Engineer: Which surface does this minibinder cover on its target, a DNA alkylation repair protein?

Target: MAEIKRSSKAEEILSQINSNTKLGDLRKIAKDIKKDHELAMELWSSEEFPLRLLAILIMDKKLLTEDVLNKLDKDMQTHPISERNNLMDWLMANHLTKDKKKIALLESWENSPSSLQRRAFWYYQGRLRWTGKTPTDNTAYLLSALEANIAQEEPEVQWAMNFTAGWIGVYDEKNRARCIKLGEKTGLYKDEKVSKGCTPNYLPEFITIEVNKRSNL

Starting binder: MKLAEYYENYRKKFGYDPEEMSEEEKSKLLNNVAFKRYKKEIEERAGEFTEEELQEALDALEDVYDQNMPADEEDIIKDFEEFEKKFL

Co-folded model of the target and the binder:
């Protein structure tokens, strides 16, 4: 297939955006553009992280079928871990959690062959606890799945599974000890060094610290 | 209390020294602290909302959180204060 030249609008945007461009700047550009799927695909084709963040803001949500999402997943997999997880989280925030059909797709990804999609499933489940939007109570199922599978998962999926176990443990007093024991048994993140602004991911520490913060405010 | 003052008090209470933190770390902390504050306030005032209004407020709060990483601290404060004016 012959390479198609980008439009003048796409070239202008590419010249403005670099690794120092902040999300607020991208949001301002997106607000001026509103919705332009053709432009979104031109920006996405650059393969550059900030341009793909902008593309997500202006693409047409009606075009995000399961097949399209699988293609976007393969594209995101070409990025370093921090970038692809950020892109998927951005896609989740702007599109995937915004309607029932897309939420059903998220919920279908528990056993996807894509680690990025399995991570999205678990992250969504944790977000429901963290934000107080827990639907039908599936906590017992999730805890059993965590206990069975977290140790064998890919690191990015382990992170989302641990996030979910942590927020279950913080808000669900009946299951708190079970979540703490999961962390003790697996040892995941036990020796992780964290910056001053972050709570450790090791579940016994995470749960204790976050519960204390909420008790002291 | 203004969000900036609340955040400063939070940092002092829990020992977060801005001189030991990167700009990214500071932005993440502020975003998390703001989200936690306003979620608690919505929940404490839940009786003032219909179920639809409560869901709309929680959805809007989550959107502010999601749209601010990475962002400057001033932008984060502005977005959460606009949220507060609209929903609280």
């Amino acid at each position: 297939m012959a390479e198609i030249k980008r439009s003048s609008k796409a070239e202008e945007i590419l010249s403005q955006i670099n690794s120092n461009t902040k999300l607020g700047d991208l949001r301002k550009i997106a607000k001026d553009i509103k919705k332009d799927h053709e432009l979104a695909m031109e920006l996405w084709s650059s393969e550059e992280f900030p341009l793909r963040l902008l593309a997500i803001l202006i693409m047409d949500k009606k075009l995000l079928t399961e097949d399209v999402l699988n293609k976007l997943d393969k594209d995101m997999q070409t990025h370093p871990i921090s970038e692809r997880n950020n892109l998927m989280d951005w896609l989740m925030a702007n599109h995937l959690t915004k309607d029932k059909k897309k939420i059903a797709l998220l919920e279908s990804w528990e056993n996807s062959p894509s680690s990025l999609q399995r991570r999205a499933f678990w992250y969504y489940q944790g977000r429901l606890r963290w934000t107080g939007k827990t639907p039908t109570d599936n906590t017992a199922y999730l805890l059993s799945a965590l206990e069975a599978n977290i140790a064998q998962e890919e690191p990015e999926v382990q992170w989302a599974m641990n996030f979910t176990a942590g927020w279950i443990g913080v808000y669900d007093e009946k299951n708190r000890a079970r979540c703490i024991k999961l962390g003790e048994k697996t040892g995941l993140y036990k020796d992780e060094k964290v910056s001053k602004g972050c709570t450790p991911n090791y579940l016994p520490e995470f749960i204790t610290i976050e519960v204390n913060k909420r008790s002291n405010l | 209390m203004k969000l900036a003052e609340y955040y400063e008090n939070y940092r002092k209470k829990f020992g977060y020294d801005p001189e030991e933190m990167s700009e990214e770390e500071k932005s993440k902390l502020l975003n998390n602290v703001a989200f936690k504050r306003y979620k608690k306030e919505i929940e404490e005032r839940a009786g003032e909302f219909t179920e639809e209004e409560l869901q709309e407020a929680l959805d809007a709060l989550e959107d502010v959180y999601d749209q601010n990483m990475p962002a400057d601290e001033e932008d984060i404060i502005k977005d959460f204060e606009e949220f507060e004016k609209k929903f609280l």

Analyst: The binder's third helix and the loop after it lie along target residues L23, R27, W90, R127 and W130. Its first two helices reach the target's loop around S195 and its tail, K213 to L217. The structures and binding effects discussed here may be plausible, but all are computed, not measured.

Engineer: How does the F14Y variant bind compared with the parent sequence, meaning the best design so far?

Analyst: It is predicted to bind about as well. F14, in the first helix, rests against the target's K213 and L217. Tyrosine keeps only K213, and the binder's Y10 and K36 also lose L217, apparently at little cost.

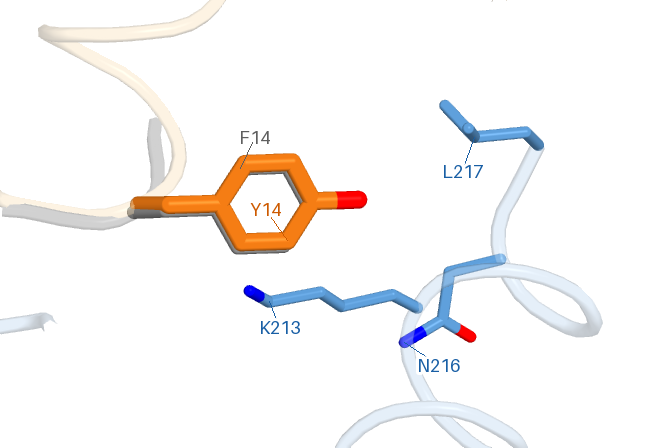
F14Y near K213, N216 and L217, with the old side chain gray, the new one orange and target residues blue. The close-ups each come from a single predicted structure, whose polar contacts are dashed; the text follows the consensus of the predictions, so the two can differ.

Engineer: Imagine a version differing only by D66L. How does its affinity compare?

Analyst: Predicted affinity is far lower. D66, in the third helix, sits against the target's A93 and forms a salt bridge with R127. Leucine is similar in shape but uncharged, and the binder can no longer be placed reliably. The missing charge is a likely cause.

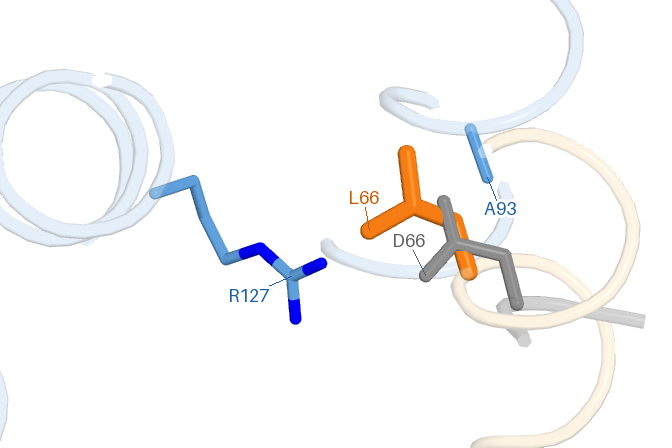
D66L with target residues A93 and R127.

Engineer: Suppose F14H is present. Is this a poorer binder?

Analyst: No, it is expected to be about as good. Histidine only grazes the target's G197 and K213, and L217 again loses the binder's Y10 and K36. A large hydrophobic ring seems unnecessary here.

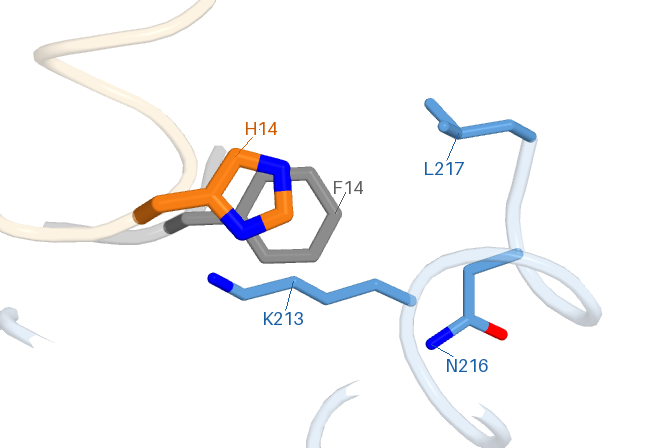
F14H with target residues K213, N216 and L217.

Engineer: How does the Q55E variant bind?

Analyst: Much like the parent sequence, by prediction. Q55, in the third helix, only brushes the target's K133. Glutamate could in principle pair with that lysine, but it forms no lasting contact.

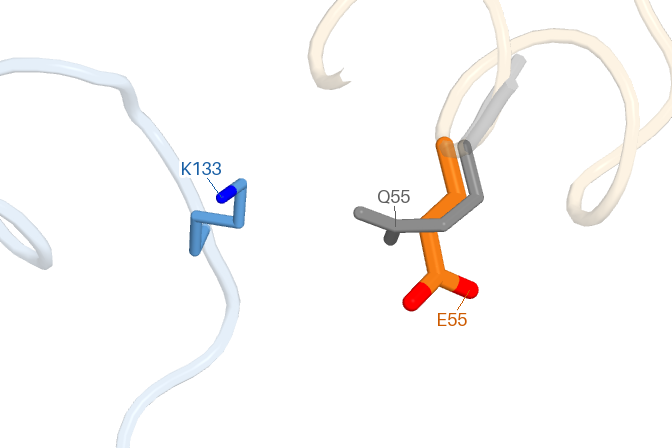
Q55E with target residue K133.

Engineer: If K13E is the only difference, what happens to affinity?

Analyst: Computed affinity is roughly unchanged. K13, in the first helix, lies against the target's N216 and hydrogen-bonds to its backbone. Glutamate does neither, and the binder's Y10, K36 and K40 let go of L217. The tip of the target's tail appears to contribute little.

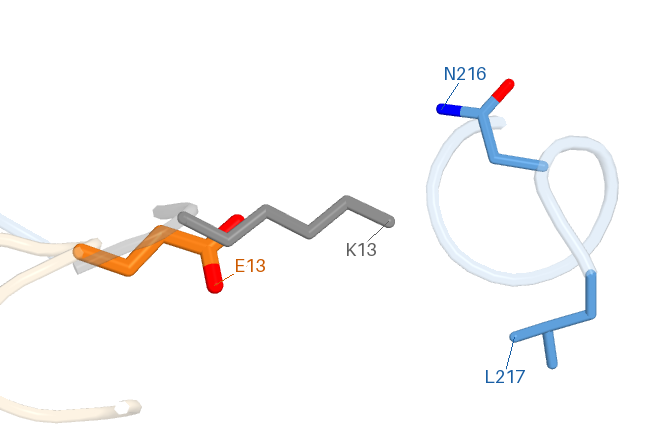
K13E with target residues N216 and L217.

Engineer: Would M69Y make it a poorer binder?

Analyst: No, it is modelled as about equal. Methionine and tyrosine both just skim the target's L23 from the loop after the third helix, so the ring finds no new packing. The binder's K36 loses its contact with target L217.

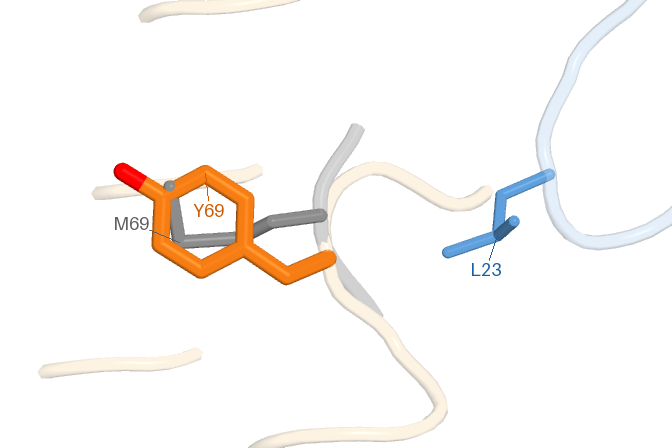
M69Y with target residue L23.

Engineer: Describe how the K13A variant binds.

Analyst: It is predicted to bind much as the parent sequence does. Alanine gives up the contacts with target N216, and the binder's K36 leaves L217. With both charge reversal and truncation tolerated, this lysine looks dispensable.

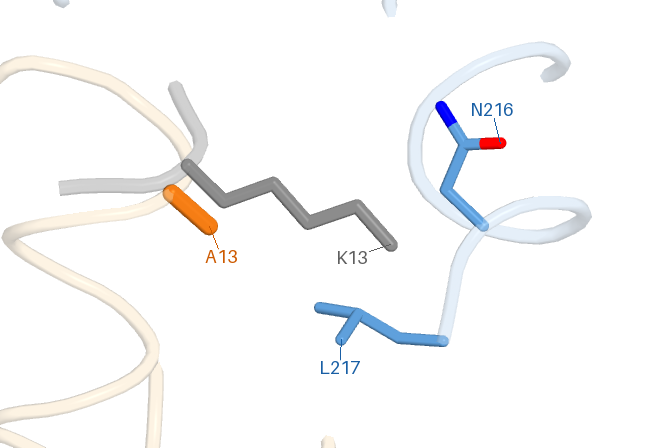
K13A with target residues N216 and L217.

Engineer: Picture the parent sequence with just D66I. How does affinity compare?

Analyst: Expected affinity is far lower. Isoleucine cannot replace aspartate's salt bridge to the target's R127, and no dependable binding arrangement emerges. Its branching could be awkward, but leucine fares badly too, which points to their shared feature: a hydrocarbon where a carboxylate faced arginine.

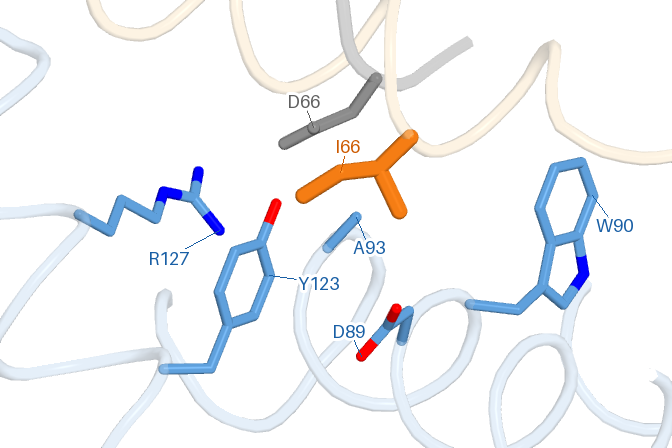
D66I with target residues D89, W90, A93, Y123 and R127.

Engineer: Suppose it carries E25S. Does binding suffer?

Analyst: No, predicted binding is about the same. E25, in the second helix, hydrogen-bonds to the target's S195. The shorter serine loses that bond and only brushes K196. Water may compensate for a polar contact like this.

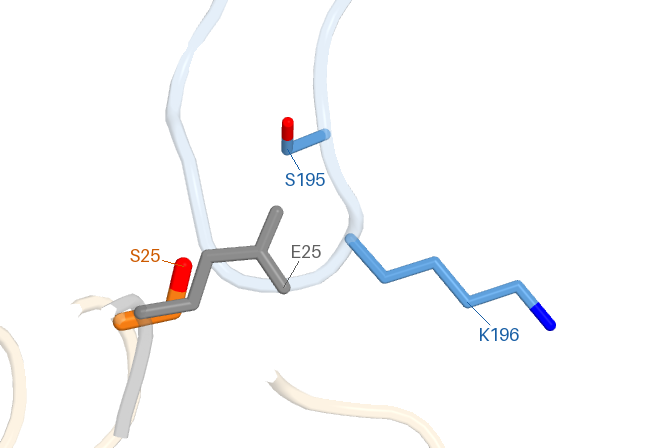
E25S with target residues S195 and K196.

Engineer: How does the E20P variant compare?

Analyst: It is predicted to bind far more weakly. E20, in the loop between the first two helices, only grazes the target's K196, and proline has no stable contact. Yet the binder shifts: its Y10, K13 and Y16 lose contacts with target L217, N216 and G197, respectively. Proline restricts the backbone and lacks an amide hydrogen, so it may distort the loop.

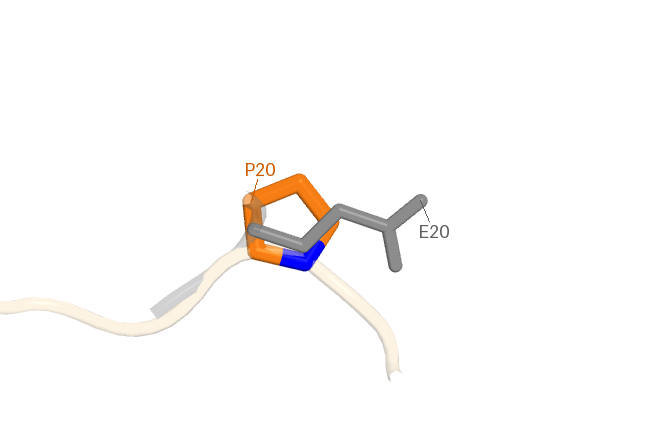
E20P, with the old binder laid onto the new pose.

Engineer: Imagine E62R alone. What is the affinity like?

Analyst: Far lower, in the prediction. E62, in the third helix, lies against the target's R127 and T131 and forms salt bridges with R127 and K133. With arginine, the binder's placement becomes uncertain, probably because a positive charge now faces two positive side chains.

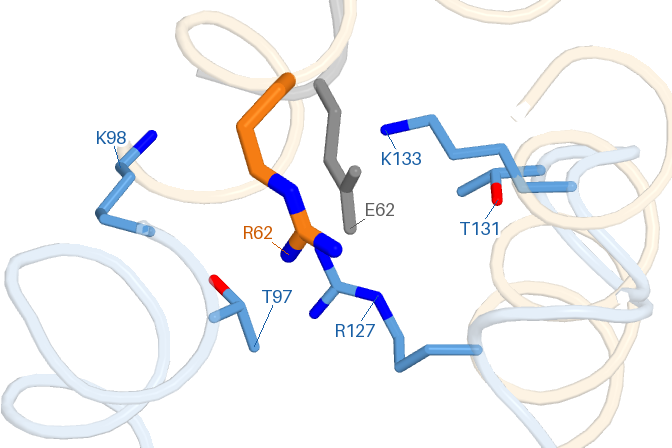
E62R laid onto the earlier design's pose, with target residues including R127, T131 and K133.

Engineer: Would E25D leave it a poorer binder?

Analyst: No, it is expected to do about as well. Aspartate keeps the charge but is one carbon shorter, and the hydrogen bond to target S195 fades to a glancing touch. The binder's Y10 also loses L217. As with serine, that bond seems optional.

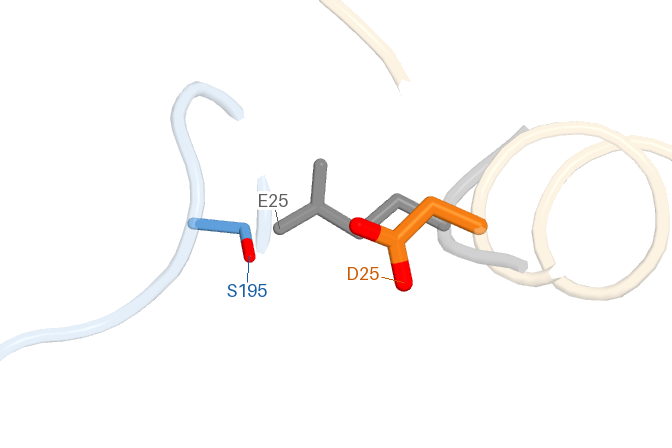
E25D with target residue S195.

Engineer: Describe the binding of the D79S variant.

Analyst: Modelled binding is about level with the parent sequence. The fourth helix loses its salt bridge from D79 to the target's R27, while the binder's M21 and E25 gain contacts with target K196. Either those compensate or the bridge matters little.

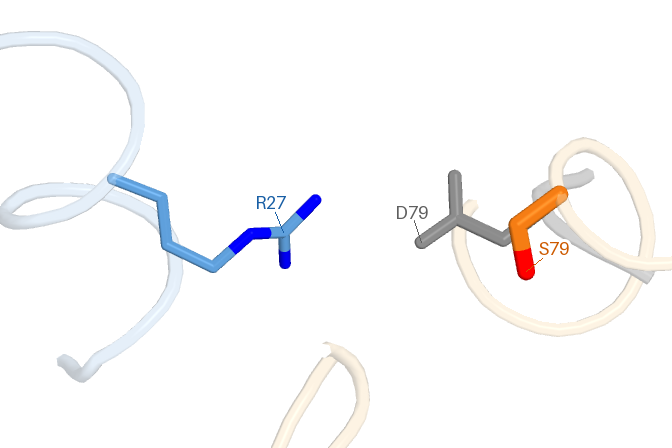
D79S with target residue R27.

Engineer: With L58K as the only substitution, how does affinity compare?

Analyst: Predicted affinity is higher, and this variant becomes the parent sequence. L58, in the third helix, lightly touches the target's T131 and K133, whereas lysine has no persistent partner. Elsewhere, the binder's Y16 and M21 settle against target C198, and its E20 backbone hydrogen-bonds to S195. The binder's K36 and K40 lose L217, and its D59 loses a salt bridge to K133. The distant gains may help, but the contacts at position 58 do not explain the result.

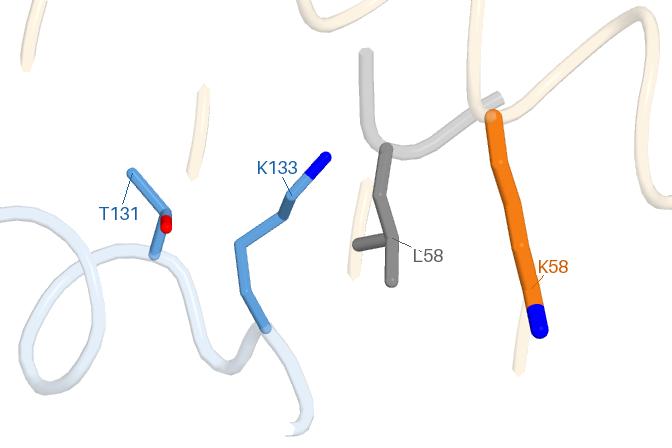
L58K with target residues T131 and K133.

Engineer: Suppose Y65F is added to that. Is it a poorer binder?

Analyst: Yes, it is predicted to be far poorer. In this parent sequence, Y65 on the third helix rests against the target's R127 and W130. Phenylalanine keeps only W130, and the binder's K36 loses its own packing there. Only a hydroxyl is removed, so it may help seat this cluster, though no specific hydrogen bond accounts for the large drop.

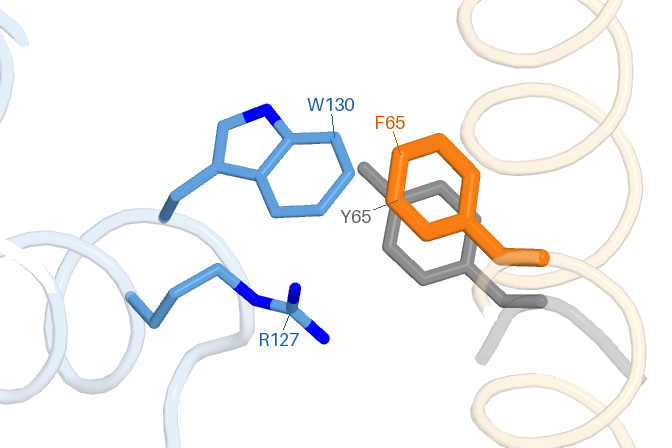
Y65F with target residues R127 and W130.

Engineer: How does the P70F variant bind relative to the L58K parent sequence?

Analyst: It is predicted to bind more tightly, and the substitution is carried forward. P70, in the loop after the third helix, contacts the target's L23. Phenylalanine instead reaches L53, N86 and W90. The binder loses a salt bridge from D66 to target K98 and a hydrogen bond from N68 to target R27, but fitting an aromatic ring against leucine and tryptophan plausibly outweighs both.

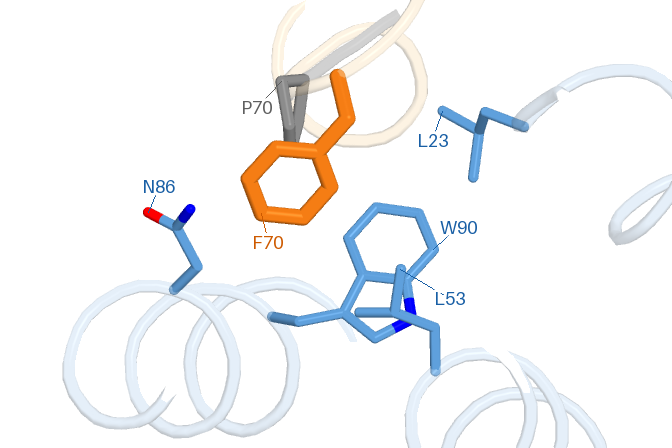
P70F with target residues L23, L53, N86 and W90.

Engineer: Imagine E25D on top of L58K/P70F. How does affinity compare?

Analyst: Computed affinity is comparable, so the parent sequence stays. Aspartate loses the bond to target S195, while the binder's Y10 and D17 lose L217 and K196. Its D66 and N68 regain their links to K98 and R27, with no clear net benefit.

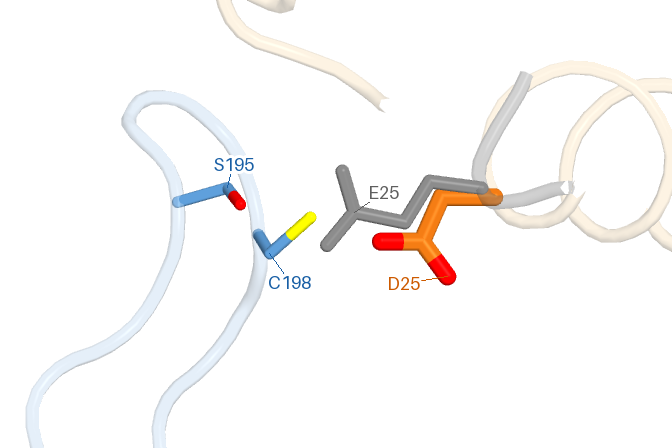
E25D with target residues S195 and C198.

Engineer: Which design comes out best overall?

Analyst: L58K/P70F, which is predicted to bind far better than the starting binder and has a confidently modelled interface.

Final binder: MKLAEYYENYRKKFGYDPEEMSEEEKSKLLNNVAFKRYKKEIEERAGEFTEEELQEAKDALEDVYDQNMFADEEDIIKDFEEFEKKFL

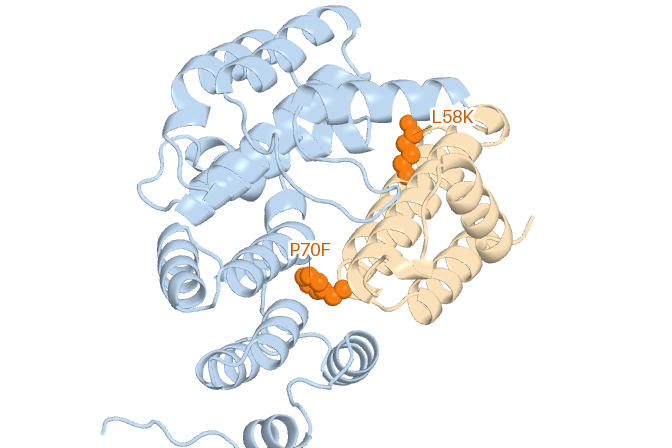
The final complex, with the target pale blue, the binder pale orange and the L58K/P70F side chains as orange spheres.

Engineer: What does this target want from a binder?

Analyst: The predictions favor an interface carried by the binder's third helix: acidic side chains at 62 and 66 facing the target's R127, with E62 also reaching K133, and tyrosine at 65 against R127 and W130. They favor phenylalanine at 70, against the target's L53 and W90, and lysine over leucine at 58, for less clear reasons. Binder positions 13, 14, 25, 55, 69 and 79 tolerate the substitutions tried, even where contacts disappear. The changes they argue against are hydrophobic replacements for D66, a positive charge at 62, removing the Y65 hydroxyl, and proline at 20.